# Fitting a nanobody to ketohydroxyglutarate aldolase

How does a binder cover oily side chains without stranding the charged ones beside them? Burying hydrocarbon is generally favorable, but a carboxylate taken out of water needs a new polar partner. This site on ketohydroxyglutarate aldolase from Actinomycetes presents both kinds of group, on strands and neighboring loops.

The target sequence is: MNNPSPGAEPVGVILSVDPDRFSDVVEALRRTGLTVTGEQPVLGTLAGTIAEDRIPELSRVDGVESVDRERTYRLPPPDSPVE

The starting nanobody is: QVQLQESGGGLVQAGGSLRLSCAASGSINSNNPVGWYRQAPGKEREFVAGITRYGILRYADSVKGRFTISRDNAKNTVYLQMNSLKPEDTAVYYCAVVSVVPVEDDYNNLKLIIYWGQGTQVTVSS

Computed backbone of the complex, before any changes:
Amino acid sequence: MNNPSPGAEPVGVILSVDPDRFSDVVEALRRTGLTVTGEQPVLGTLAGTIAEDRIPELSRVDGVESVDRERTYRLPPPDSPVE
Amino acid sequence: QVQLQESGGGLVQAGGSLRLSCAASGSINSNNPVGWYRQAPGKEREFVAGITRYGILRYADSVKGRFTISRDNAKNTVYLQMNSLKPEDTAVYYCAVVSVVPVEDDYNNLKLIIYWGQGTQVTVSS
């Protein structure tokens, strides 16, 4: 048993990072608490999950150009899974 | 699901210009990161220019000021305008697109898939 995170459910995020520094930036993001689920170094794109309340910390990592959530703004069928 | 077709390559003298086009078919939208890479014989593929998910333009240092990337979403096409070409720009140029896909419709479990074109040859004579 380790760091329980009762405060927030992990959420999916997409990041744009400097492709020339991709490996270093990804490792810094992991140390910030990102669980990486996909990498496309060619275009500086990274997908992962993190506790929702820690998303702002990802934006402060040097080499990160943007952080956003990959979700459709409330357009799914009647049984939308999450907000 | 996404197929990419590059065109516009060819032979040009140093100092000349070429415009590359990359026509995409299939499901692609303005949020997909897009870009160009190139590969000279015996060398690794290197980044040239890209448009990030949110429209930020990126260029390799070796092409800044000479190359311009753009996209026309109505035509589903990405362009690379190459000016002031040099012999070291000689390479096969590849268009690339990154697609973001939720696994089993779970938007908290995303996968990234990259699609490549077949490439177009650019040869710059000295």
């Amino acid at each position: 048993m380790n760091n329980p995170s009762p405060g927030a459910e992990p959420v999916g995020v997409i990041l744009s990072v400097d492709p020339d520094r991709f490996s270093d930036v990804v490792e810094a993001l992991r140390r910030t608490g990102l669980t990486v689920t996909g990498e496309q170094p060619v275009l500086g794109t990274l997908a992962g999950t993190i506790a929702e309340d820690r998303i702002p910390e990802l934006s402060r990592v040097d080499g990160v150009e943007s952080v956003d959530r990959e979700r459709t703004y409330r357009l799914p069928p009647p049984d939308s899974p999450v907000e | 699901q996404v197929q990419l077709q590059e065109s516009g390559g060819g032979l040009v003298q140093a100092g000349g210009s070429l415009r590359l086009s990359c026509a995409a078919s299939g499901s692609i939208n303005s949020n997909n990161p897009v870009g160009w890479y190139r590969q000279a014989p015996g060398k690794e593929r290197e980044f040239v220019a890209g448009i990030t998910r949110y429209g930020i333009l990126r260029y390799a240092d070796s092409v800044k000021g000479r190359f311009t990337i753009s996209r026309d979403n109505a035509k589903n096409t990405v362009y690379l305008q190459m000016n002031s070409l040099k012999p070291e720009d000689t390479a096969v140029y590849y268009c690339a697109v990154v697609s973001v896909v939720p696994v089993e419709d779970d938007y908290n479990n995303l996968k990234l898939i990259i699609y490549w074109g077949q490439g177009t040859q650019v040869t710059v004579s000295s």

Numbering runs sequentially along each chain, without an antibody scheme, and replacements are always in the binder. All structures and binding changes are computed, not measured. Each design is built from, and compared with, the best so far, called the working design.

## p.Leu112Ile

Does moving a side-chain branch in CDR3 matter? Predicted binding stays about the same, so Leu112 remains. Both isomers lie against target residues Gly38 to Gln40 and Thr45 to Ala47. The binder shifts, but this patch seems to accept either shape.

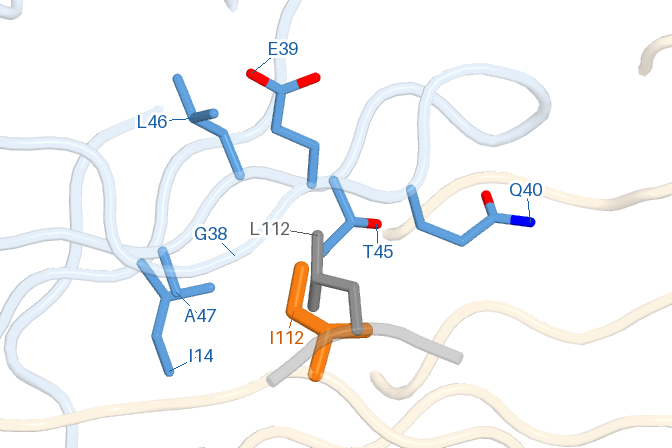
The p.Leu112Ile replacement near target Gln40, Thr45 and Ala47, with the old side chain gray, the new one orange and target residues blue. The close-ups each come from a single predicted structure, whose polar contacts are dashed; the text goes by what most predictions agree on, which may be fewer bonds.

## p.Arg53His/p.Leu112Met

What about histidine in CDR2 with methionine in CDR3? This design is predicted to bind worse. Binder Arg53 rests on target Ile14, and binder Leu112 on the patch just described. The variant cannot be placed reliably, so contacts do not reveal which replacement is responsible.

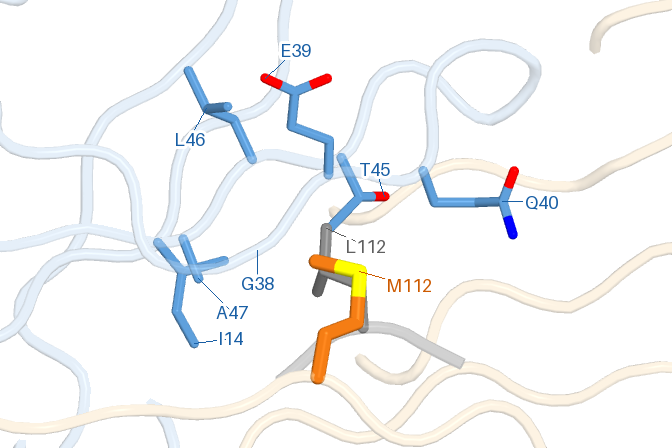
The p.Leu112Met replacement beside target Gly38 to Gln40 and Thr45 to Ala47.

## p.Val98Phe

How does an aromatic ring fare at the base of CDR3? Worse binding is predicted, with no dependable placement. Binder Val98 sits against target Gln40 and Leu43, where a ring may need more room than is available.

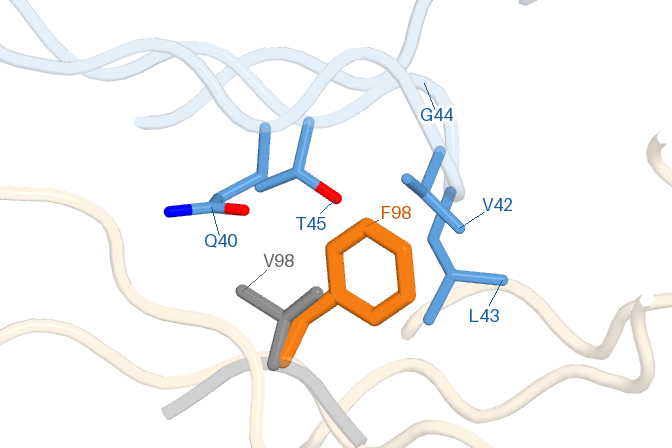
The p.Val98Phe replacement, overlaid on the earlier pose, near target Gln40, Val42 and Leu43.

## p.Ile114Ser

What follows when a small polar residue replaces isoleucine? The design is predicted to bind better and becomes the working design. Binder Ile114 presses on target Gln40, which serine only grazes. The binder resettles, bringing its Thr52 onto target Leu43 while its Asn108 loses a hydrogen bond to target Gly12. Removing bulk may allow a better overall fit.

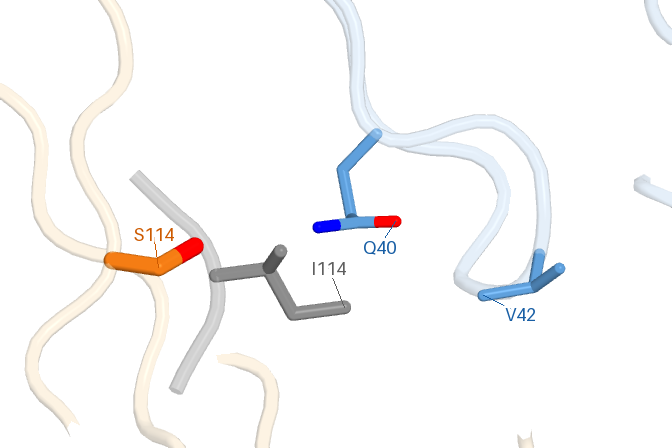
The p.Ile114Ser replacement beside target Gln40 and Val42.

## p.Arg53Tyr/p.Tyr107Thr/p.Leu110Thr

What do three hydroxyl-bearing replacements do together? Predicted binding hardly changes, and none is kept. Binder Tyr53 still touches target Ile14 but cannot form arginine's salt bridge to target Asp68. Both threonines give up packing, including binder Leu110's on target Ile14. New contacts from binder Tyr37 to target Leu43 may compensate.

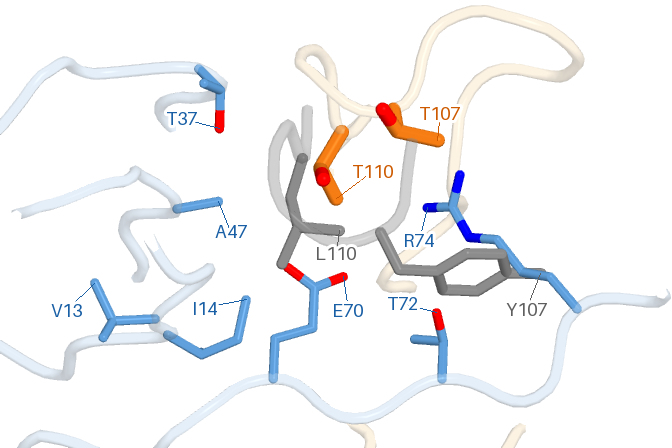
The p.Leu110Thr and p.Tyr107Thr replacements near target Ile14, Thr37, Ala47 and Arg74.

## p.Tyr107Glu

How does a carboxylate compare with this CDR3 ring? It is predicted to bind worse. Binder Tyr107 lies against target Thr72 and Arg74, whereas glutamate scarcely reaches the arginine and forms no salt bridge. The binder also moves, taking its Phe47 and Thr52 off target Leu43.

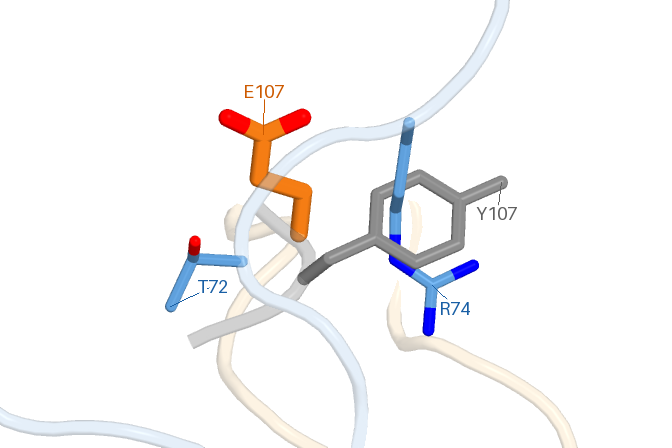
The p.Tyr107Glu replacement near target Thr72 and Arg74.

## p.Thr52Leu/p.Leu110Tyr

What happens with larger side chains in both CDR2 and CDR3? Much better binding is predicted, and the working design takes both. Binder Leu52 extends threonine's contact with target Leu43 to Ser16 and Glu65. Binder Tyr110 keeps leucine's packing on target Ile14 and Glu70 and adds Ala47, though a backbone hydrogen bond to target Thr37 goes.

In the shifted pose, binder Tyr37 also lies against target Val42 and Leu43. Fuller coverage of both hydrophobic patches is a plausible explanation, but neither replacement can be credited alone.

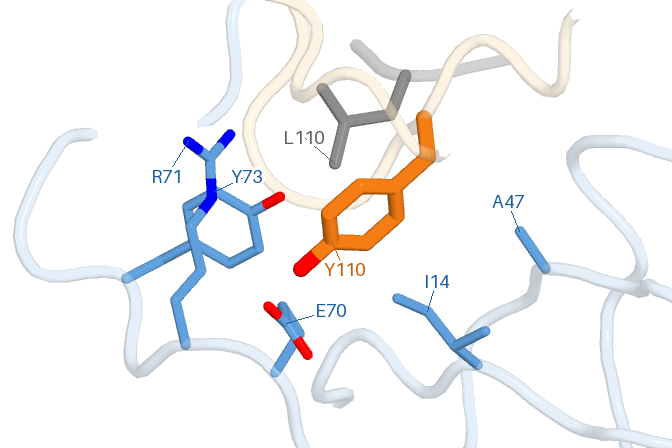
The p.Leu110Tyr replacement near target Ile14, Ala47 and Glu70, with the old binder overlaid on the new pose.

## p.Glu104Leu/p.Tyr107Glu

Does relocating an acid within CDR3 make a difference? The design is predicted to bind about equally well and is set aside. Binder position 104 has no lasting target contact either way. Binder Glu107 loses tyrosine's current contacts with target Pro10, Tyr73 and Pro78, which appear dispensable here.

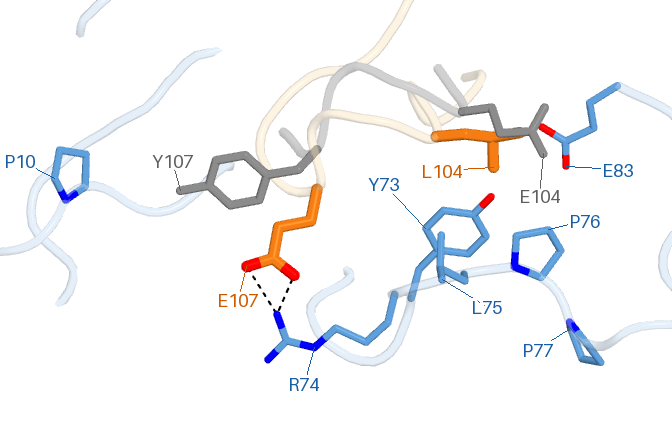
The p.Tyr107Glu and p.Glu104Leu replacements near target Pro10, Tyr73 and Arg74.

## p.Val98Met

What does a longer, flexible chain do in valine's place? This design is predicted to bind much worse. Binder Val98 now touches target Gln40, Val42, Leu43 and Thr45, but methionine loses the two hydrophobic partners. Binder Leu112's backbone hydrogen bond to target Gln40 also disappears. Together with the phenylalanine result, this suggests a space suited to a compact residue.

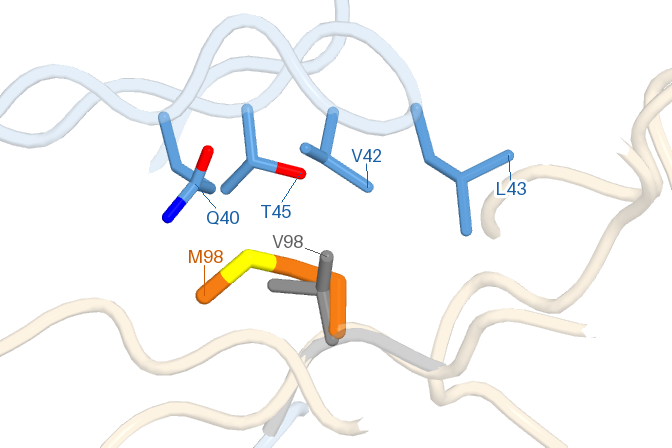
The p.Val98Met replacement among target Gln40, Val42, Leu43 and Thr45, with the old binder overlaid on the new pose.

## p.Asn29Tyr/p.Tyr54His/p.Tyr107Glu

How does one replacement in each CDR turn out? The combination is predicted to bind better, and all three enter the working design. Binder position 29 makes no persistent contact before or after. Binder His54 hydrogen-bonds to target Asp68, where tyrosine only packs in the preceding design. Binder Glu107 trades the ring's contacts for a backbone hydrogen bond to target Arg71.

Binder Asn31 and Tyr110 also gain hydrogen bonds to target Glu70. Better pairing along this acidic edge may explain the gain, and the earlier Glu107 designs caution against crediting glutamate itself.

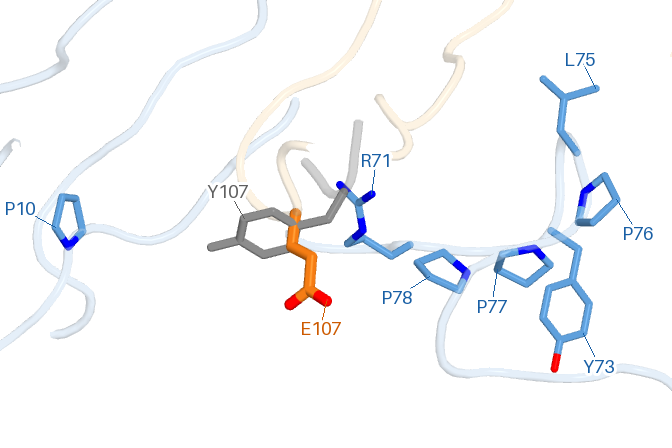
The p.Tyr107Glu replacement near target Pro10, Arg71 and Tyr73.

## p.Tyr29Gly/p.Gly35Ala/p.Ile56Pro

What comes of reshuffling glycines and adding a proline? Predicted binding is much worse. Binder position 29 still has no steady partner, and binder Ala35 gains packing on target Leu43, but binder Pro56 loses isoleucine's contact with target Glu65. Binder Tyr37 also leaves target Leu43. Crowding by the new methyl or altered backbone preferences could be responsible.

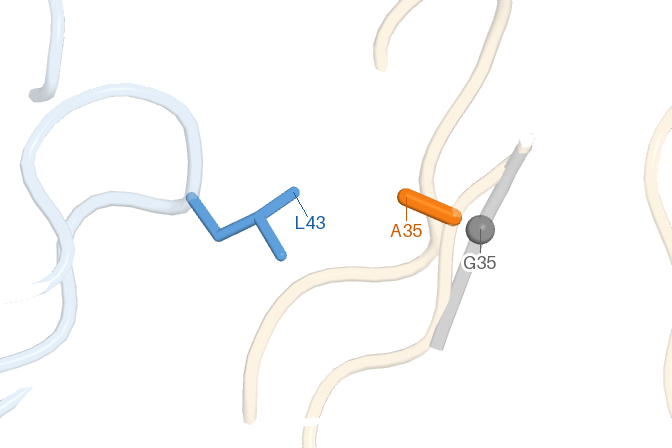
The p.Gly35Ala replacement beside target Leu43, with the old binder overlaid on the new pose.

## p.Arg58Pro/p.Ala96Glu/p.Pro102Ile

What if one proline is added, another removed and an acid introduced? The design is predicted to bind worse. Binder Glu96 gains a hydrogen bond to target Gln40, and binder Ile102 exchanges proline's packing on target Arg71 for a backbone bond to target Leu75. However, binder Pro58 forfeits arginine's salt bridges to target Asp18 and Glu65, a loss that may outweigh those gains.

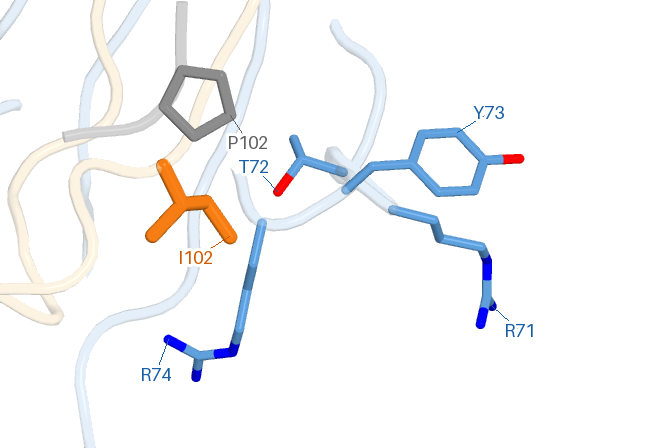
The p.Pro102Ile replacement near target Arg71 to Arg74.

## p.Glu104Leu

What does this replacement do alone? Predicted binding is essentially unchanged, and Glu104 stays. Neither side chain engages the target consistently, so the added hydrocarbon presumably has nothing to cover.

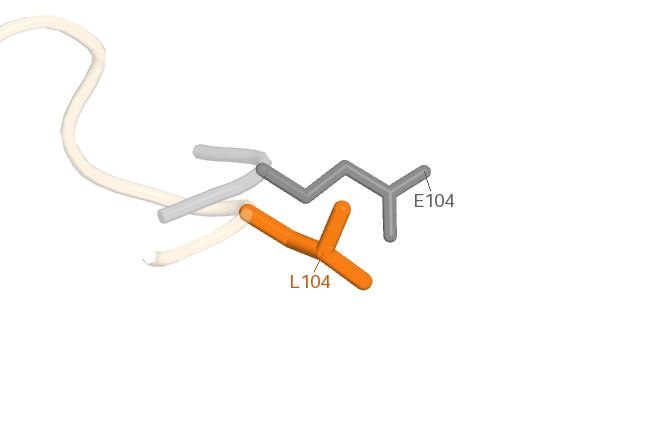
The p.Glu104Leu replacement, with no target residue close enough to draw.

## p.Tyr29Trp/p.Tyr110Val/p.Leu112Asp

How do a larger CDR1 ring and two CDR3 changes combine? Much worse binding is predicted, and the variant's position is uncertain. Binder Tyr29 has no steady contact to lose, but binder Tyr110 covers target Ile14 and Ala47, and binder Leu112 covers the patch around target Thr45. Shrinking the ring and putting a charge on that patch could both be costly.

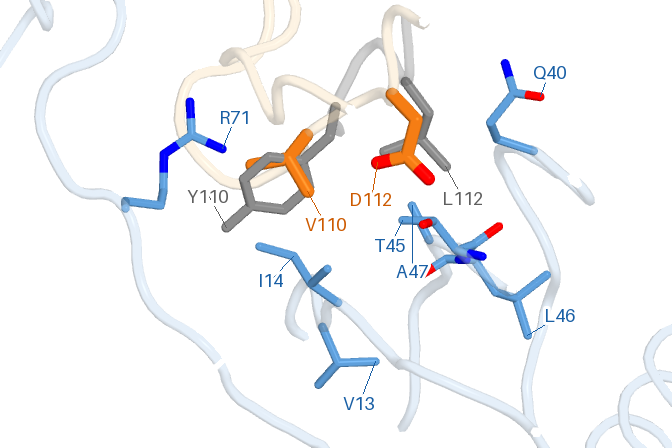
The p.Leu112Asp and p.Tyr110Val replacements, overlaid on the earlier pose, near target Ile14, Gln40, Thr45 and Ala47.

## p.Arg53Glu/p.Val98Thr

What results from reversing a charge and giving valine's shape a hydroxyl? This pair is predicted to bind worse. Binder Arg53 forms salt bridges with target Asp68 and Glu70, whereas glutamate puts like charge beside Asp68. Binder Thr98 hydrogen-bonds to target Gln40 but loses target Val42, Leu43 and Thr45. Either repulsion or lost packing could account for the result.

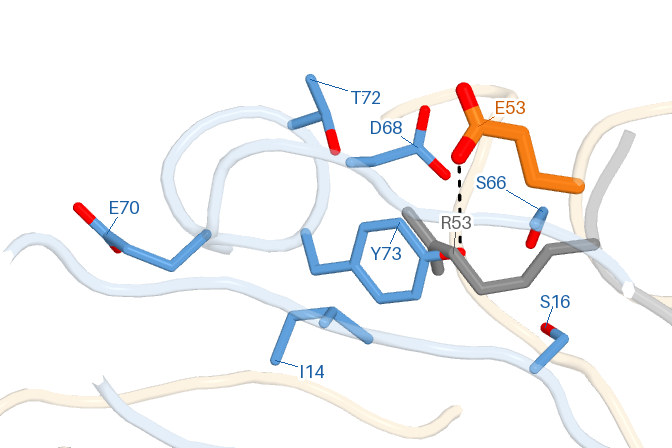
The p.Arg53Glu replacement near target Ile14, Asp68, Glu70 and Tyr73.

## p.Asn31Tyr/p.Gly50Lys

What happens when a ring enters CDR1 and a lysine enters CDR2? The design is predicted to bind much worse. Binder Tyr31 loses asparagine's hydrogen bond to target Glu70. Binder Lys50 forms a salt bridge with target Glu65, but binder Pro33, Phe47 and Leu52 all leave target Leu43. Glycine, which only brushes that leucine, may leave room for this cluster.

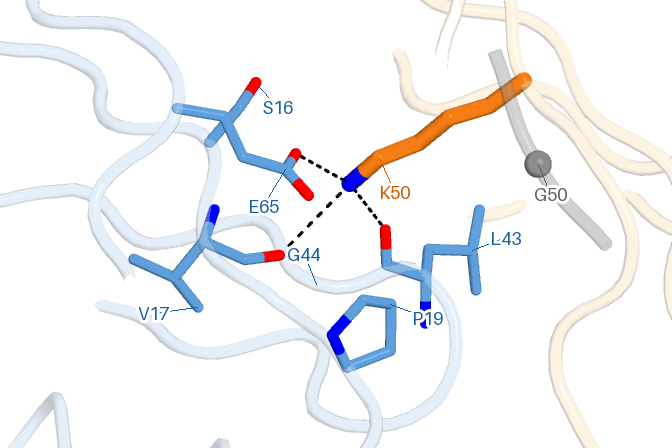
The p.Gly50Lys replacement near target Val17, Leu43 and Glu65.

## p.Leu52Trp/p.Tyr110Pro

How do tryptophan and proline fare at these two positions? Predicted binding becomes much worse. Binder Trp52 keeps most of leucine's contacts and adds a hydrogen bond to target Leu43's backbone. Binder Pro110 retains only target Ala47, losing Ile14, Glu70 and Arg71. Binder Asn31 and Arg53 also lose their bonds to target Glu70, suggesting that the acidic edge loosens.

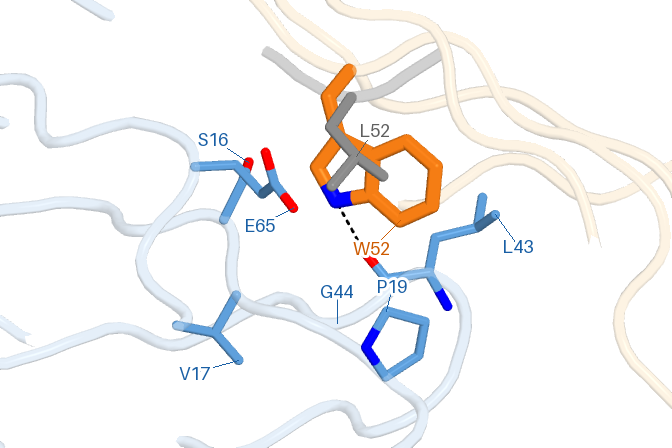
The p.Leu52Trp replacement near target Ser16, Pro19 and Leu43.

## p.Gly35Ala/p.Arg53Lys/p.Tyr110Glu

What do an extra methyl, a different base and a new acid do together? They are predicted to bind worse. Binder Ala35 again meets target Leu43, while binder Pro33 leaves it. Binder Lys53 keeps the salt bridge to target Asp68 but loses target Glu70 and Ile14. Binder Glu110 pairs with target Arg74, yet gives up Ile14 and sits near target Glu70, which probably repels it.

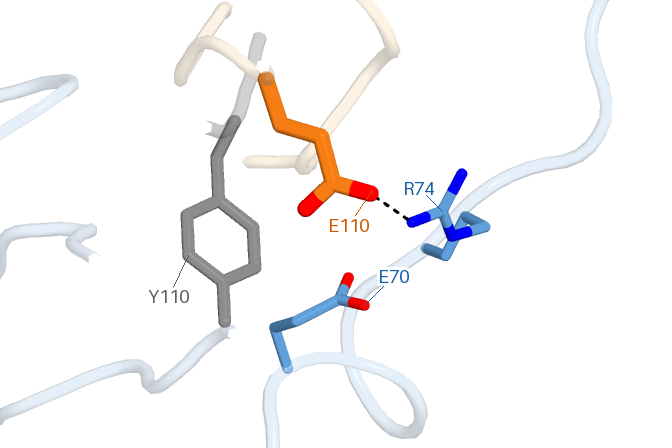
The p.Tyr110Glu replacement near target Glu70 and Arg74, with the old binder overlaid on the new pose.

## The resulting design

The best design carries p.Asn29Tyr/p.Thr52Leu/p.Tyr54His/p.Tyr107Glu/p.Leu110Tyr/p.Ile114Ser. It is predicted to bind much better than the start, with a confidently modelled interface.

Its sequence is: QVQLQESGGGLVQAGGSLRLSCAASGSIYSNNPVGWYRQAPGKEREFVAGILRHGILRYADSVKGRFTISRDNAKNTVYLQMNSLKPEDTAVYYCAVVSVVPVEDDENNYKLISYWGQGTQVTVSS

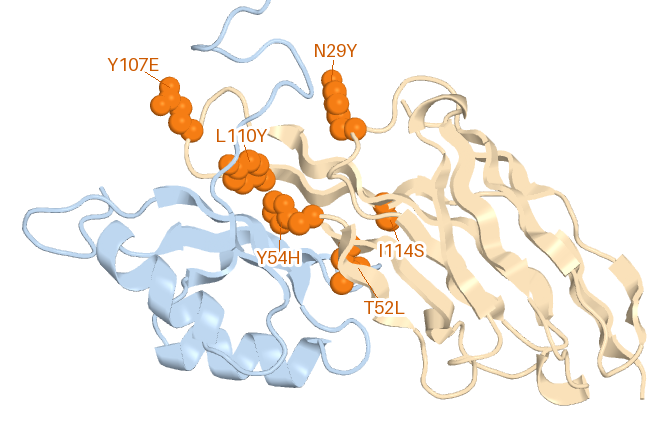
The final complex, with the target pale blue, the binder pale orange and side chains that differ from the start as orange spheres.

## What this target wants

The predictions favor close hydrophobic coverage around target Val42 and Leu43, supplied by binder Pro33, Tyr37, Phe47, Leu52 and a compact Val98. On the neighboring strands, they favor binder Tyr110 over target Ile14 and Ala47, and leucine or isoleucine at binder position 112. Nearby position 114 does better with serine than isoleucine.

For the target's acids, the favored design offers positive charges and hydrogen-bond donors. Binder Arg58 meets target Asp18 and Glu65, while binder Arg53, His54 and Asn31 serve target Asp68 and Glu70.

The predictions argue most directly against enlarging binder position 98. Combined replacements also suggest avoiding bulk at binder positions 35 and 50, and acids at 53, 110 and 112. A new salt bridge or hydrogen bond is not expected to help if it costs the packing around target Leu43 and Ile14.